# Editing a nanobody against a HEPN domain protein

The starting design is a 122-residue nanobody with no settled place on its target, a HEPN domain-containing protein from Bacteroidota. Every structure and binding effect here is a model prediction, and none is an experimental finding.

The target: MKTETEIINLSDAKLRVAEFLLQNNFFDDAYYLGGYSFELCLKAKICKTLDIADFFDFDNTKNRRLPASRNKSKDNLYKSFKVHDYEQLLILSGLYTVFSEKISTDLEFEADWSVVSKWDESLRYSKGVNEMDVKSFMQSIKNIITWLKQYL

The starting nanobody: QVQLQESGGGLVQAGGSLRLSCAVSGSIFRRSTLDWYRQAPGKQRELVASLIGAYRTLYADSVKGRFTITRDNAKNTVYLQMNSLKPEDTAVYYCHAYEYRPFSPRDSYDYWGQGTQVTVSS

A model of the two together, with the target as the first chain:
């Protein structure tokens, strides 16, 4: 069971592993884990905002005895939050407005987001990414995560 | 109307230098990734250099150390300085801008210039 703090720690660990993979020329893997580290930060914020520490631990058997109508409502809510799309995660986390304001007022942050927002988990598995693209992505993801942490 | 206009192409001897320029419509200049691509006859168009924000540059391995991408924000212009040119650098060079929509990526646009011929003779 993961709390928002444990998810943040996992995000930090994945980013460190991603940086190690980049230094060792595992570009596809570095790209995937870098993107995943940011996704985990947003999911940790969602847990904090909802005050539900294990919100993303959907396979939890603890709630299988709830009334059928309540189980359906929880399952529907979970499905709405089980996403990998950064824009959707930013909206669900409650950070959308402050993130949009940062993009509109900071040209370097906007450039970082233009690099990061293209990340797609399904495409990264099947394609060889260019080394320079991954280096740029990793720098941009670190910049965005550093800024994001003031809200966690 | 968005326009990208390349200039600076031409014929040059191997080992020589050229500087390409691309004037970019001011409305998209600061919100776009600015790139140079090239296409040799019978080949796919390939990325040569990319400029992301004020500090980040990317280069294809084949041009690394020889080509430099820069920008002049006052003139809304991106440059490609090409040194130590080789016959294999012969291609049409295209300026490219990717204007993205931060939260509507399906509405993002690619803009292409008309291209400028670079020919490197032996």
């Amino acid at each position: 069971m993961k709390t928002e703090t444990e998810i943040i720690n996992l995000s930090d660990a994945k980013l460190r592993v991603a940086e190690f993979l980049l230094q060792n020329n595992f570009f596809d893997d570095a790209y995937y884990l870098g993107g995943y580290s940011f996704e985990l930060c947003l999911k940790a914020k969602i847990c904090k905002t909802l005050d539900i520490a294990d919100f993303f631990d959907f396979d939890n058997t603890k709630n299988r005895r709830l009334p059928a109508s309540r189980n359906k409502s929880k399952d529907n809510l979970y499905k709405s939050f089980k996403v990998h799309d950064y824009e959707q995660l930013l909206i669900l986390s409650g950070l959308y407005t402050v993130f949009s304001e940062k993009i509109s007022t900071d040209l370097e942050f906007e450039a970082d987001w233009s690099v990061v927002s293209k990340w797609d988990e399904s495409l990264r598995y099947s394609k060889g990414v260019n080394e320079m693209d991954v280096k740029s992505f990793m720098q941009s993801i670190k910049n965005i995560i550093t800024w994001l942490k003031q809200y966690l | 109307q968005v326009q990208l206009q390349e200039s600076g192409g031409g014929l040059v001897q191997a080992g020589g230098s050229l500087r390409l320029s691309c004037a970019v419509s001011g409305s998209i200049f600061r919100r776009s990734t600015l790139d140079w691509y090239r296409q040799a006859p019978g080949k796919q168009r390939e990325l040569v250099a990319s400029l992301i924000g004020a500090y980040r540059t990317l280069y294809a391995d084949s041009v690394k150390g020889r080509f430099t991408i820069t920008r002049d924000n006052a003139k809304n212009t991106v440059y490609l300085q090409m040194n130590s040119l080789k016959p294999e650098d012969t291609a049409v060079y295209y300026c490219h801008a990717y204007e993205y929509r931060p939260f509507s990526p399906r509405d993002s646009y690619d803009y292409w210039g008309q291209g400028t011929q670079v020919t490197v003779s032996s």

Residues are numbered sequentially along each chain, without an antibody numbering scheme. Each round edits the template, meaning the best design so far.

## Round 1: R31E + G53T + Y100Q

Is predicted binding preserved with R31E + G53T + Y100Q? No, it's reduced. The edits reverse a charge in CDR1, stiffen CDR2 and remove a ring from CDR3. Neither design docks convincingly, so contacts can't explain the drop.

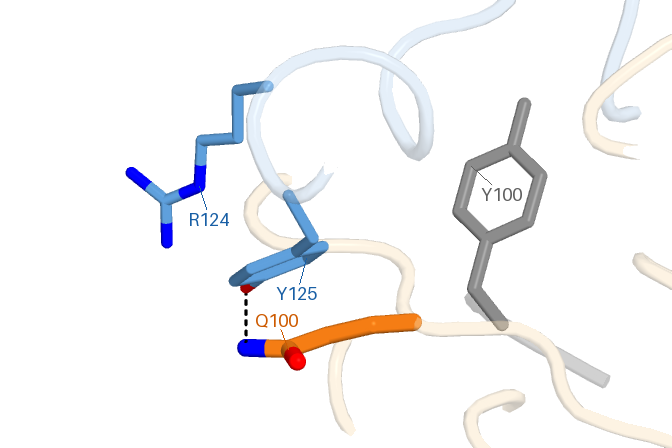
Y100Q near target R124 and Y125, with the old binder laid onto the new pose (old side chain gray, new one orange, target residues blue). In every panel, a dashed line is a polar contact in that particular model; the description keeps to bonds found in a majority of the models.

## Round 2: T33I + Y59F + Y100R

Would T33I + Y59F + Y100R bind weaker than the template, or stronger? Weaker, the model predicts. CDR1 becomes greasier, CDR2 loses a hydroxyl and CDR3 gains a positive charge. With no dependable pose, no single edit can be blamed.

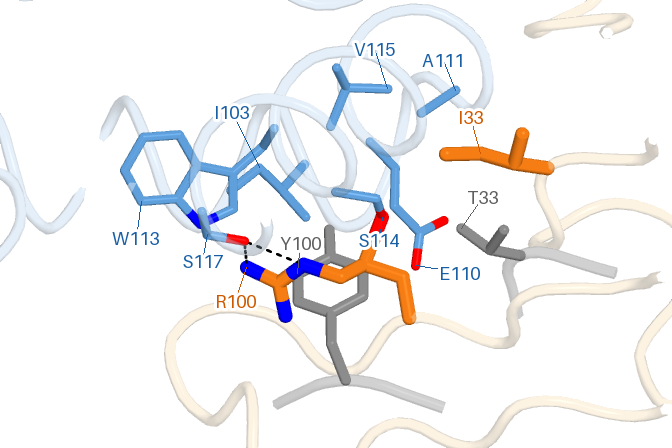
Y100R and T33I, with target residues including E110, W113, S114 and V115.

## Round 3: Y55E + R56K + L58F

Any binding benefit from Y55E + R56K + L58F? None; the set is a predicted liability. These CDR2 edits trade a ring for an acid, one base for another and leucine for a ring, and the nanobody's position stays uncertain.

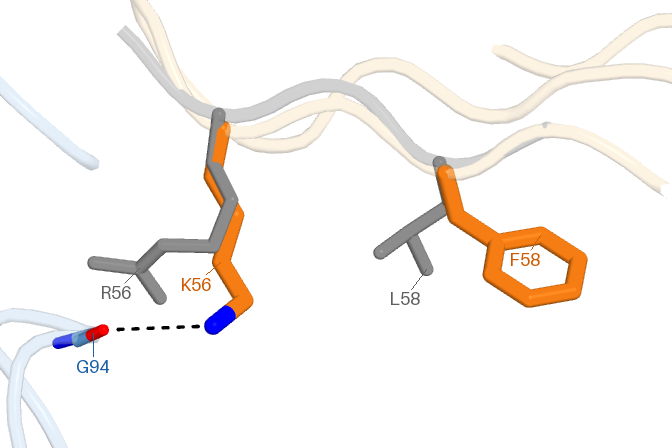
R56K and L58F near target G94, with the old binder laid onto the new pose.

## Round 4: R56H

Does predicted binding hold up with R56H? No, it falls. Histidine is shorter than arginine and mostly uncharged, but there is no reliable interface to show why that matters in CDR2. The starting design remains the template.

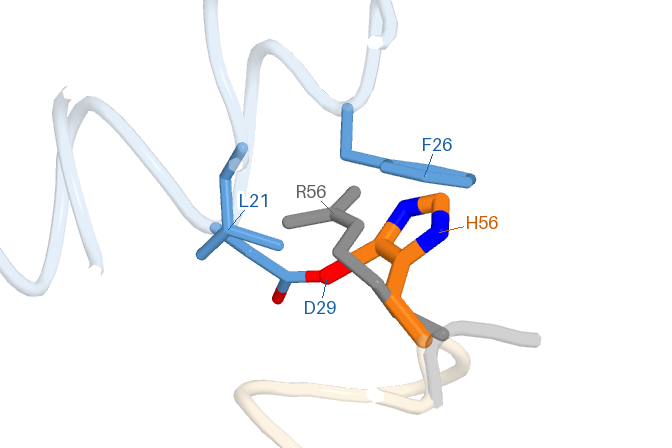
R56H near target L21, F26 and D29, with the old binder laid onto the new pose.

## Round 5: L58E

Should L58E weaken binding or strengthen it? Strengthen it, according to the prediction. The nanobody now settles into a pose, with the new CDR2 glutamate against target S136. A polar side chain plausibly suits that serine better than leucine does, though one contact hardly explains the whole pose. L58E enters the template.

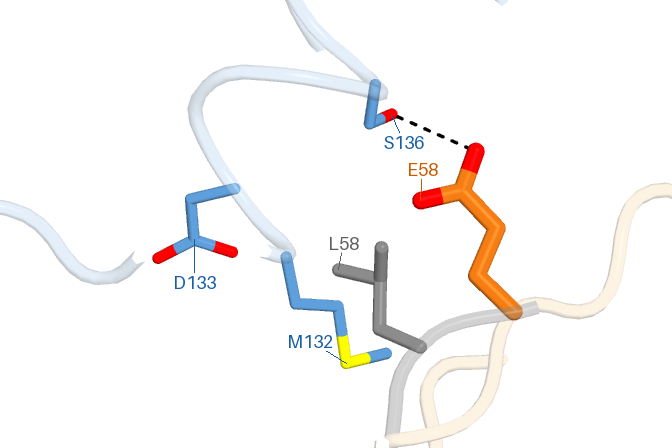
L58E with target M132, D133 and S136.

## Round 6: S50W + Y55I + Y100I

Is anything gained from S50W + Y55I + Y100I? No, predicted binding suffers badly. In the template, binder S50 grazes target M132, and binder Y55 rests on target L107 and E108. Binder Y100 hydrogen-bonds to target E110 and packs against target S114. The variant loses its pose, perhaps because isoleucine lacks tyrosine's flat face and hydroxyl, or because tryptophan is too bulky.

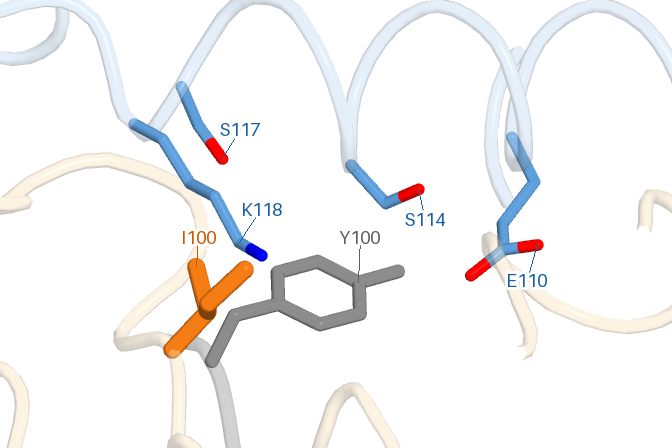
Y100I with target E110, S114, S117 and K118.

## Round 7: I52H + R56I + Y98W

Does binding survive I52H + R56I + Y98W? It is predicted to drop sharply, and the pose dissolves. In the template, binder I52 covers target A111 and V115, and binder Y98 leans on target K118. Binder R56 forms a salt bridge with target D112 and hydrogen bonds with target S136 and S140. Isoleucine can't make those polar links, which makes R56I one suspect.

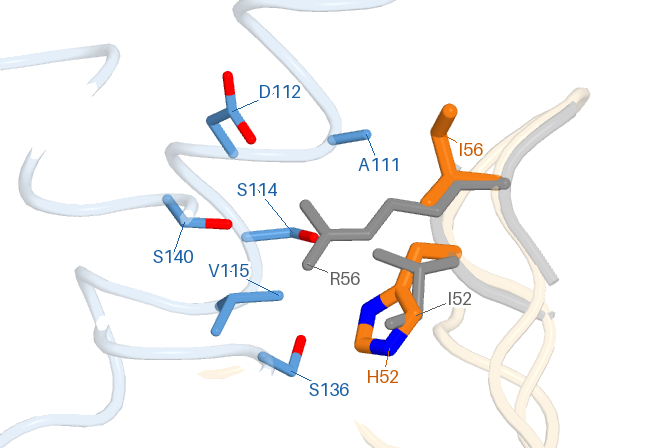
R56I and I52H with target A111, D112, V115, S136 and S140, the variant laid onto the earlier design's pose.

## Round 8: F103L

Would F103L bind weaker or stronger? Much weaker, in the model. The template's CDR3 phenylalanine nestles among target E87, L90, Y96, F99, S100, I103 and W113, a largely hydrophobic pocket. With leucine there, no clear pose remains. This template may depend on the larger ring to hold it in place.

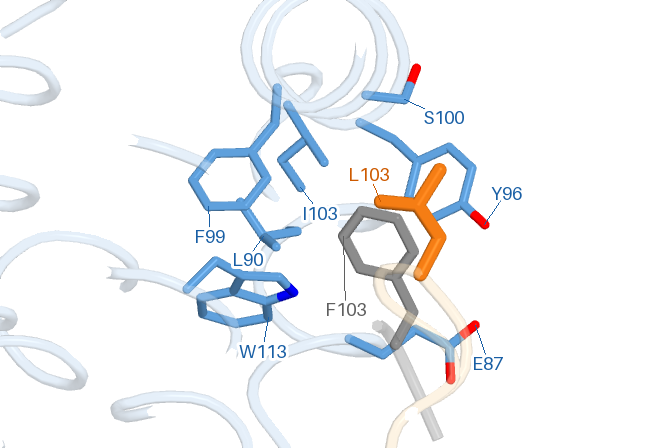
F103L with target E87, L90, Y96, F99, S100, I103 and W113.

## Round 9: Y55N + R56W + R106S

Do Y55N + R56W + R106S help binding? No, they carry a heavy predicted cost. They remove the binder's ring beside target L107 and the arginines that pair with target D112 and D85. The nanobody no longer docks reliably, plausibly because packing and charge pairing go at once.

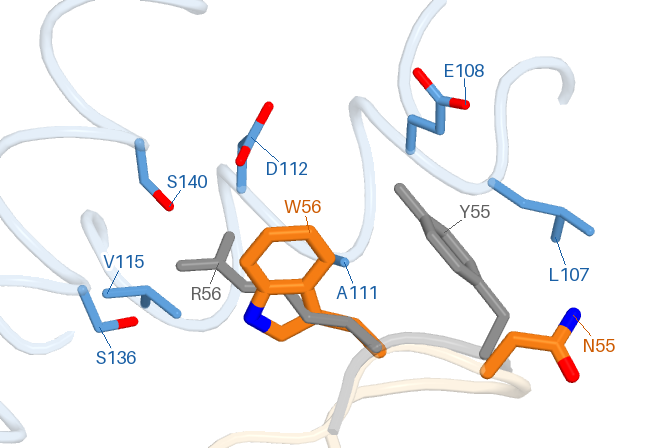
R56W and Y55N with target L107, E108, D112 and S136, the variant laid onto the earlier design's pose.

## Round 10: R56K + Y59F + S104D

Is binding maintained with R56K + Y59F + S104D? No, the predicted loss is large, and the pose goes too. Binder Y59 and S104 only brush target M132 and E87 in the template. Lysine keeps the charge of binder R56 but lacks its forked hydrogen-bonding tip, while the new aspartate could repel target E87. Either might contribute.

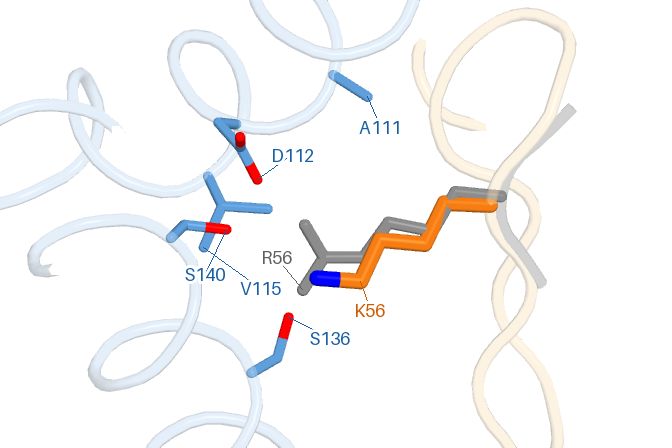
R56K with target A111, D112, S136 and S140, the variant laid onto the earlier design's pose.

## Round 11: F29S + T33I + D110H

Weaker or stronger with F29S + T33I + D110H? Stronger, by prediction. Binder position 29 makes no lasting contact either way. In CDR1, threonine 33 only skims target S114, whereas isoleucine packs against target S114, V115 and K118. In CDR3, the new H110 just reaches that lysine.

Binder D35 and Y37 gain a salt bridge and a hydrogen bond, respectively, to target K118, and binder R31 pairs with target E110. Binder R56 and Y100 lose their hydrogen bonds to target S136 and E110. Better hydrophobic cover is a plausible reason for the gain, but T33I also appeared in round 2's losing set and isn't isolated here. All three edits carry forward.

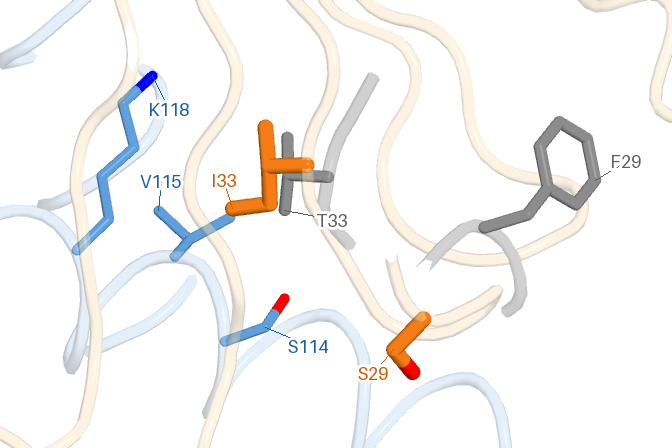
T33I and F29S with target S114, V115 and K118.

## Round 12: D35S + Y98F + P102Y

Any binding benefit from D35S + Y98F + P102Y? No predicted benefit, and no real harm. Binder S35 gives up the salt bridge to target K118. Binder F98 keeps its packing on target S117 and K118 but loses the hydrogen bond to the S117 backbone. Binder position 102 swaps a glancing touch on target W113 for one on target Y96. Gains and losses may cancel, and the template stays.

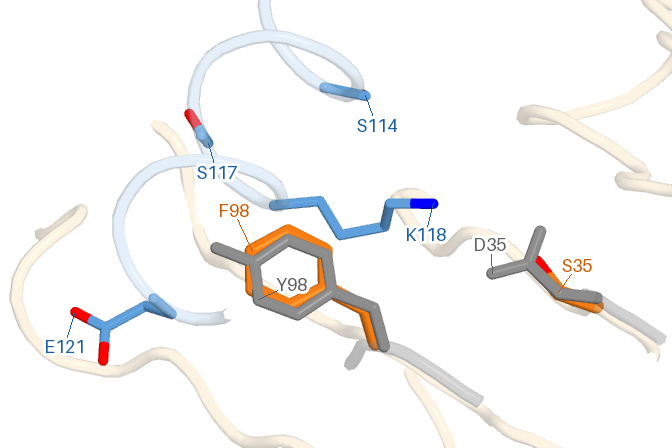
Y98F and D35S with target S114, S117, K118 and E121.

## Round 13: Y55N + E58H + S104D

Is binding preserved with Y55N + E58H + S104D? No, it's predicted to be greatly reduced. Binder Y55 packs on target L107 and hydrogen-bonds to its backbone, while asparagine merely grazes target E108. Binder H58 lies against target M132 and S136 without glutamate's hydrogen bond to the serine, and binder D104 sits near the like-charged target E87. The pose shifts and framework contacts with target K118, N130 and D133 go, suggesting a loosened grip.

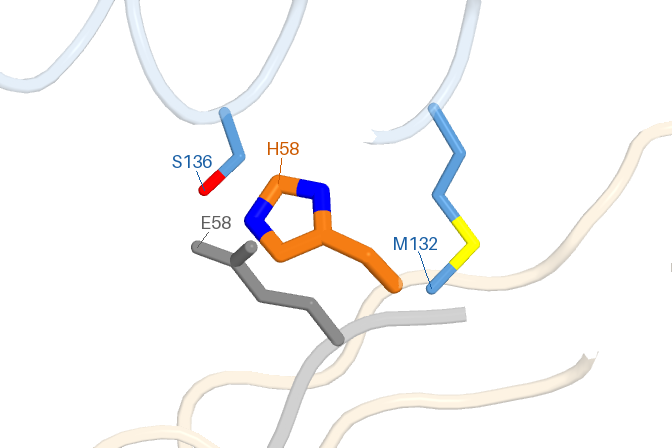
E58H with target M132 and S136.

## Round 14: Y98E

Would Y98E bind weaker than the template, or stronger? Weaker is the prediction. The glutamate makes a salt bridge with target K118, but gives up the ring's packing on target S117 and K118 and its backbone hydrogen bond. Binder I33 also loses its packing on the target helix. A ring here seems to be worth more than another charge pair.

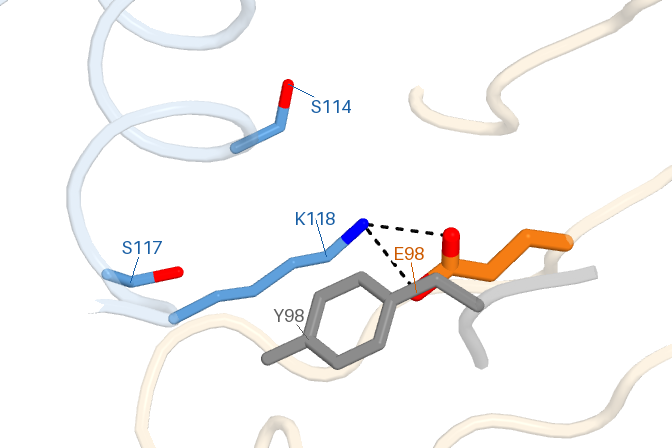
Y98E with target S114, S117 and K118.

## Round 15: Y98F

Does Y98F alone offer a binding benefit? Yes, a predicted one. The ring still packs on target S117 and K118, without the hydrogen bond to the S117 backbone. Binder H96 now packs on K118 and binder H110 bonds to its backbone, while binder Y37 moves from that lysine to target K127. Binder R56 loses its bond to target S140.

Dropping the hydroxyl may let the neighbors settle more snugly. The result also suggests that round 12's other two edits together offset this gain. Y98F joins the template.

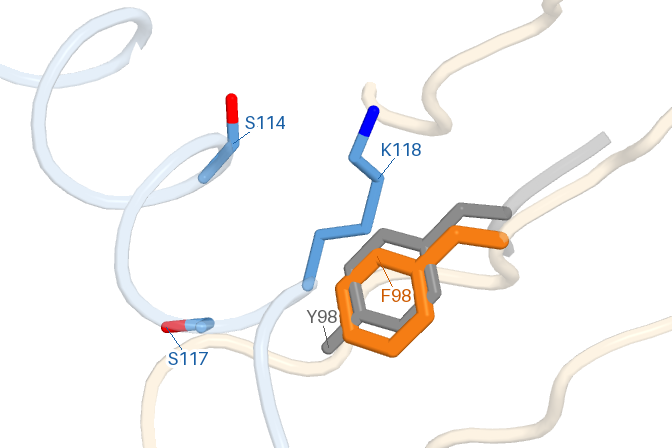
Y98F with target S114, S117 and K118.

## Round 16: I33Y

Does binding hold with I33Y? No, it falls steeply in the model. Binder I33 fits against target S114, V115 and K118, and with tyrosine the nanobody has no trustworthy pose. The long ring is probably too large for that spot.

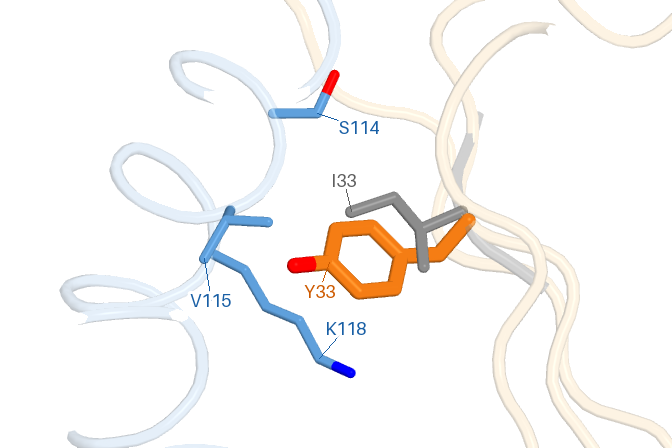
I33Y with target S114, V115 and K118.

## Round 17: A54G + F103L + S108N

Do A54G + F103L + S108N make binding weaker or stronger? Stronger, the model says. Binder position 54 stays out of steady contact, and the new binder N108 brushes target S117. Binder L103 keeps the pocket contacts with target Y96, F99, S100 and I103, leaving E87 and adding W113. Binder P102, P105 and H110 gain packing on target I103, E87 and D120, respectively.

F103L alone was very costly in round 8, so its effect appears to depend on context. The stronger template or the accompanying edits may let the loop seat a smaller side chain. All three edits are kept.

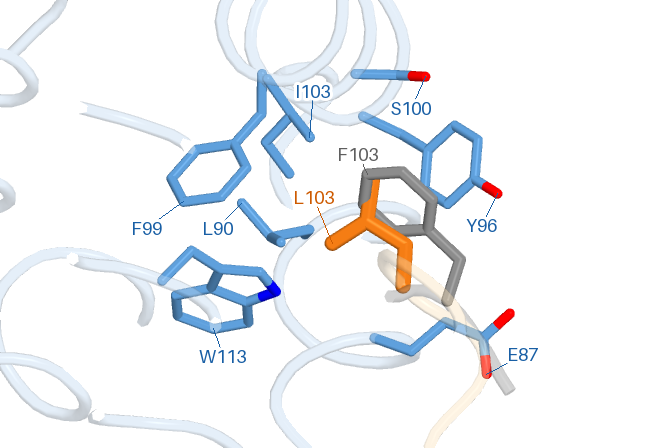
F103L with target E87, L90, Y96, F99, S100, I103 and W113.

## Round 18: S50Y + E58D + Y100K

Is there any advantage in S50Y + E58D + Y100K? None; together they are a major predicted liability. Binder Y50 packs on target M132 and S136, where serine had little contact, but the shorter D58 loses the hydrogen bond to S136. Binder Y100 lies across target E110, W113, S114 and S117, while lysine keeps only S117 and pairs with target E87. The pose shifts, and binder D61 loses its salt bridge to target K135. The new contacts apparently can't repay those losses.

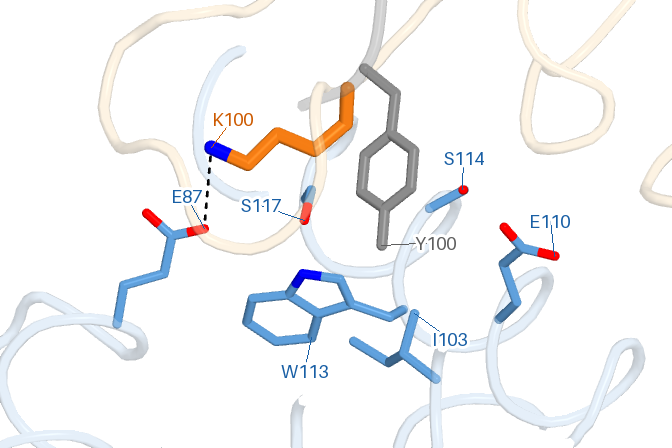
Y100K with target E87, I103, E110, W113, S114 and S117.

## The final design

The best design comes from round 17 and carries F29S + T33I + A54G + L58E + Y98F + F103L + S108N + D110H. It has a confidently modelled interface and is predicted to bind far better than the start.

Its sequence: QVQLQESGGGLVQAGGSLRLSCAVSGSISRRSILDWYRQAPGKQRELVASLIGGYRTEYADSVKGRFTITRDNAKNTVYLQMNSLKPEDTAVYYCHAFEYRPLSPRDNYHYWGQGTQVTVSS

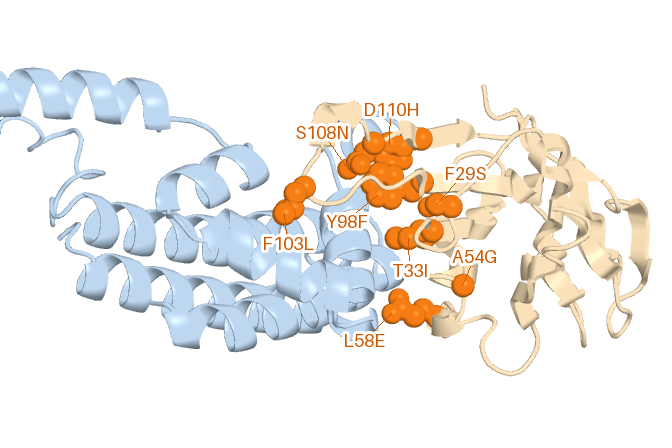
The whole final complex, with the target pale blue, the binder pale orange and side chains that differ from the start as orange spheres.

## What this target wants

The predictions favor hydrophobic cover along the target helix from E110 to K118. That means a compact, branched side chain at binder 33, isoleucine at 52, phenylalanine at 98 and tyrosine at 100. The pocket around target Y96, F99, I103 and W113 takes a hydrophobic residue at binder 103, with leucine favored only in the final combination.

Polar partners surround this core. Binder R31, D35, R56 and D61 pair with target E110, K118, D112 and K135, respectively. Binder E58 hydrogen-bonds to target S136, Y55 to the target L107 backbone and H110 to target K118 and D120. The framework adds packing on target L123, K127 and M132.

Single edits argue against tyrosine at binder 33, glutamate at 98 and histidine at 56. Every variant that replaces binder Y55, R56 or Y100, or changes E58, is also predicted to be worse, though mostly alongside other edits. Above all, the predictions discourage trading well-fitted packing for a new salt bridge.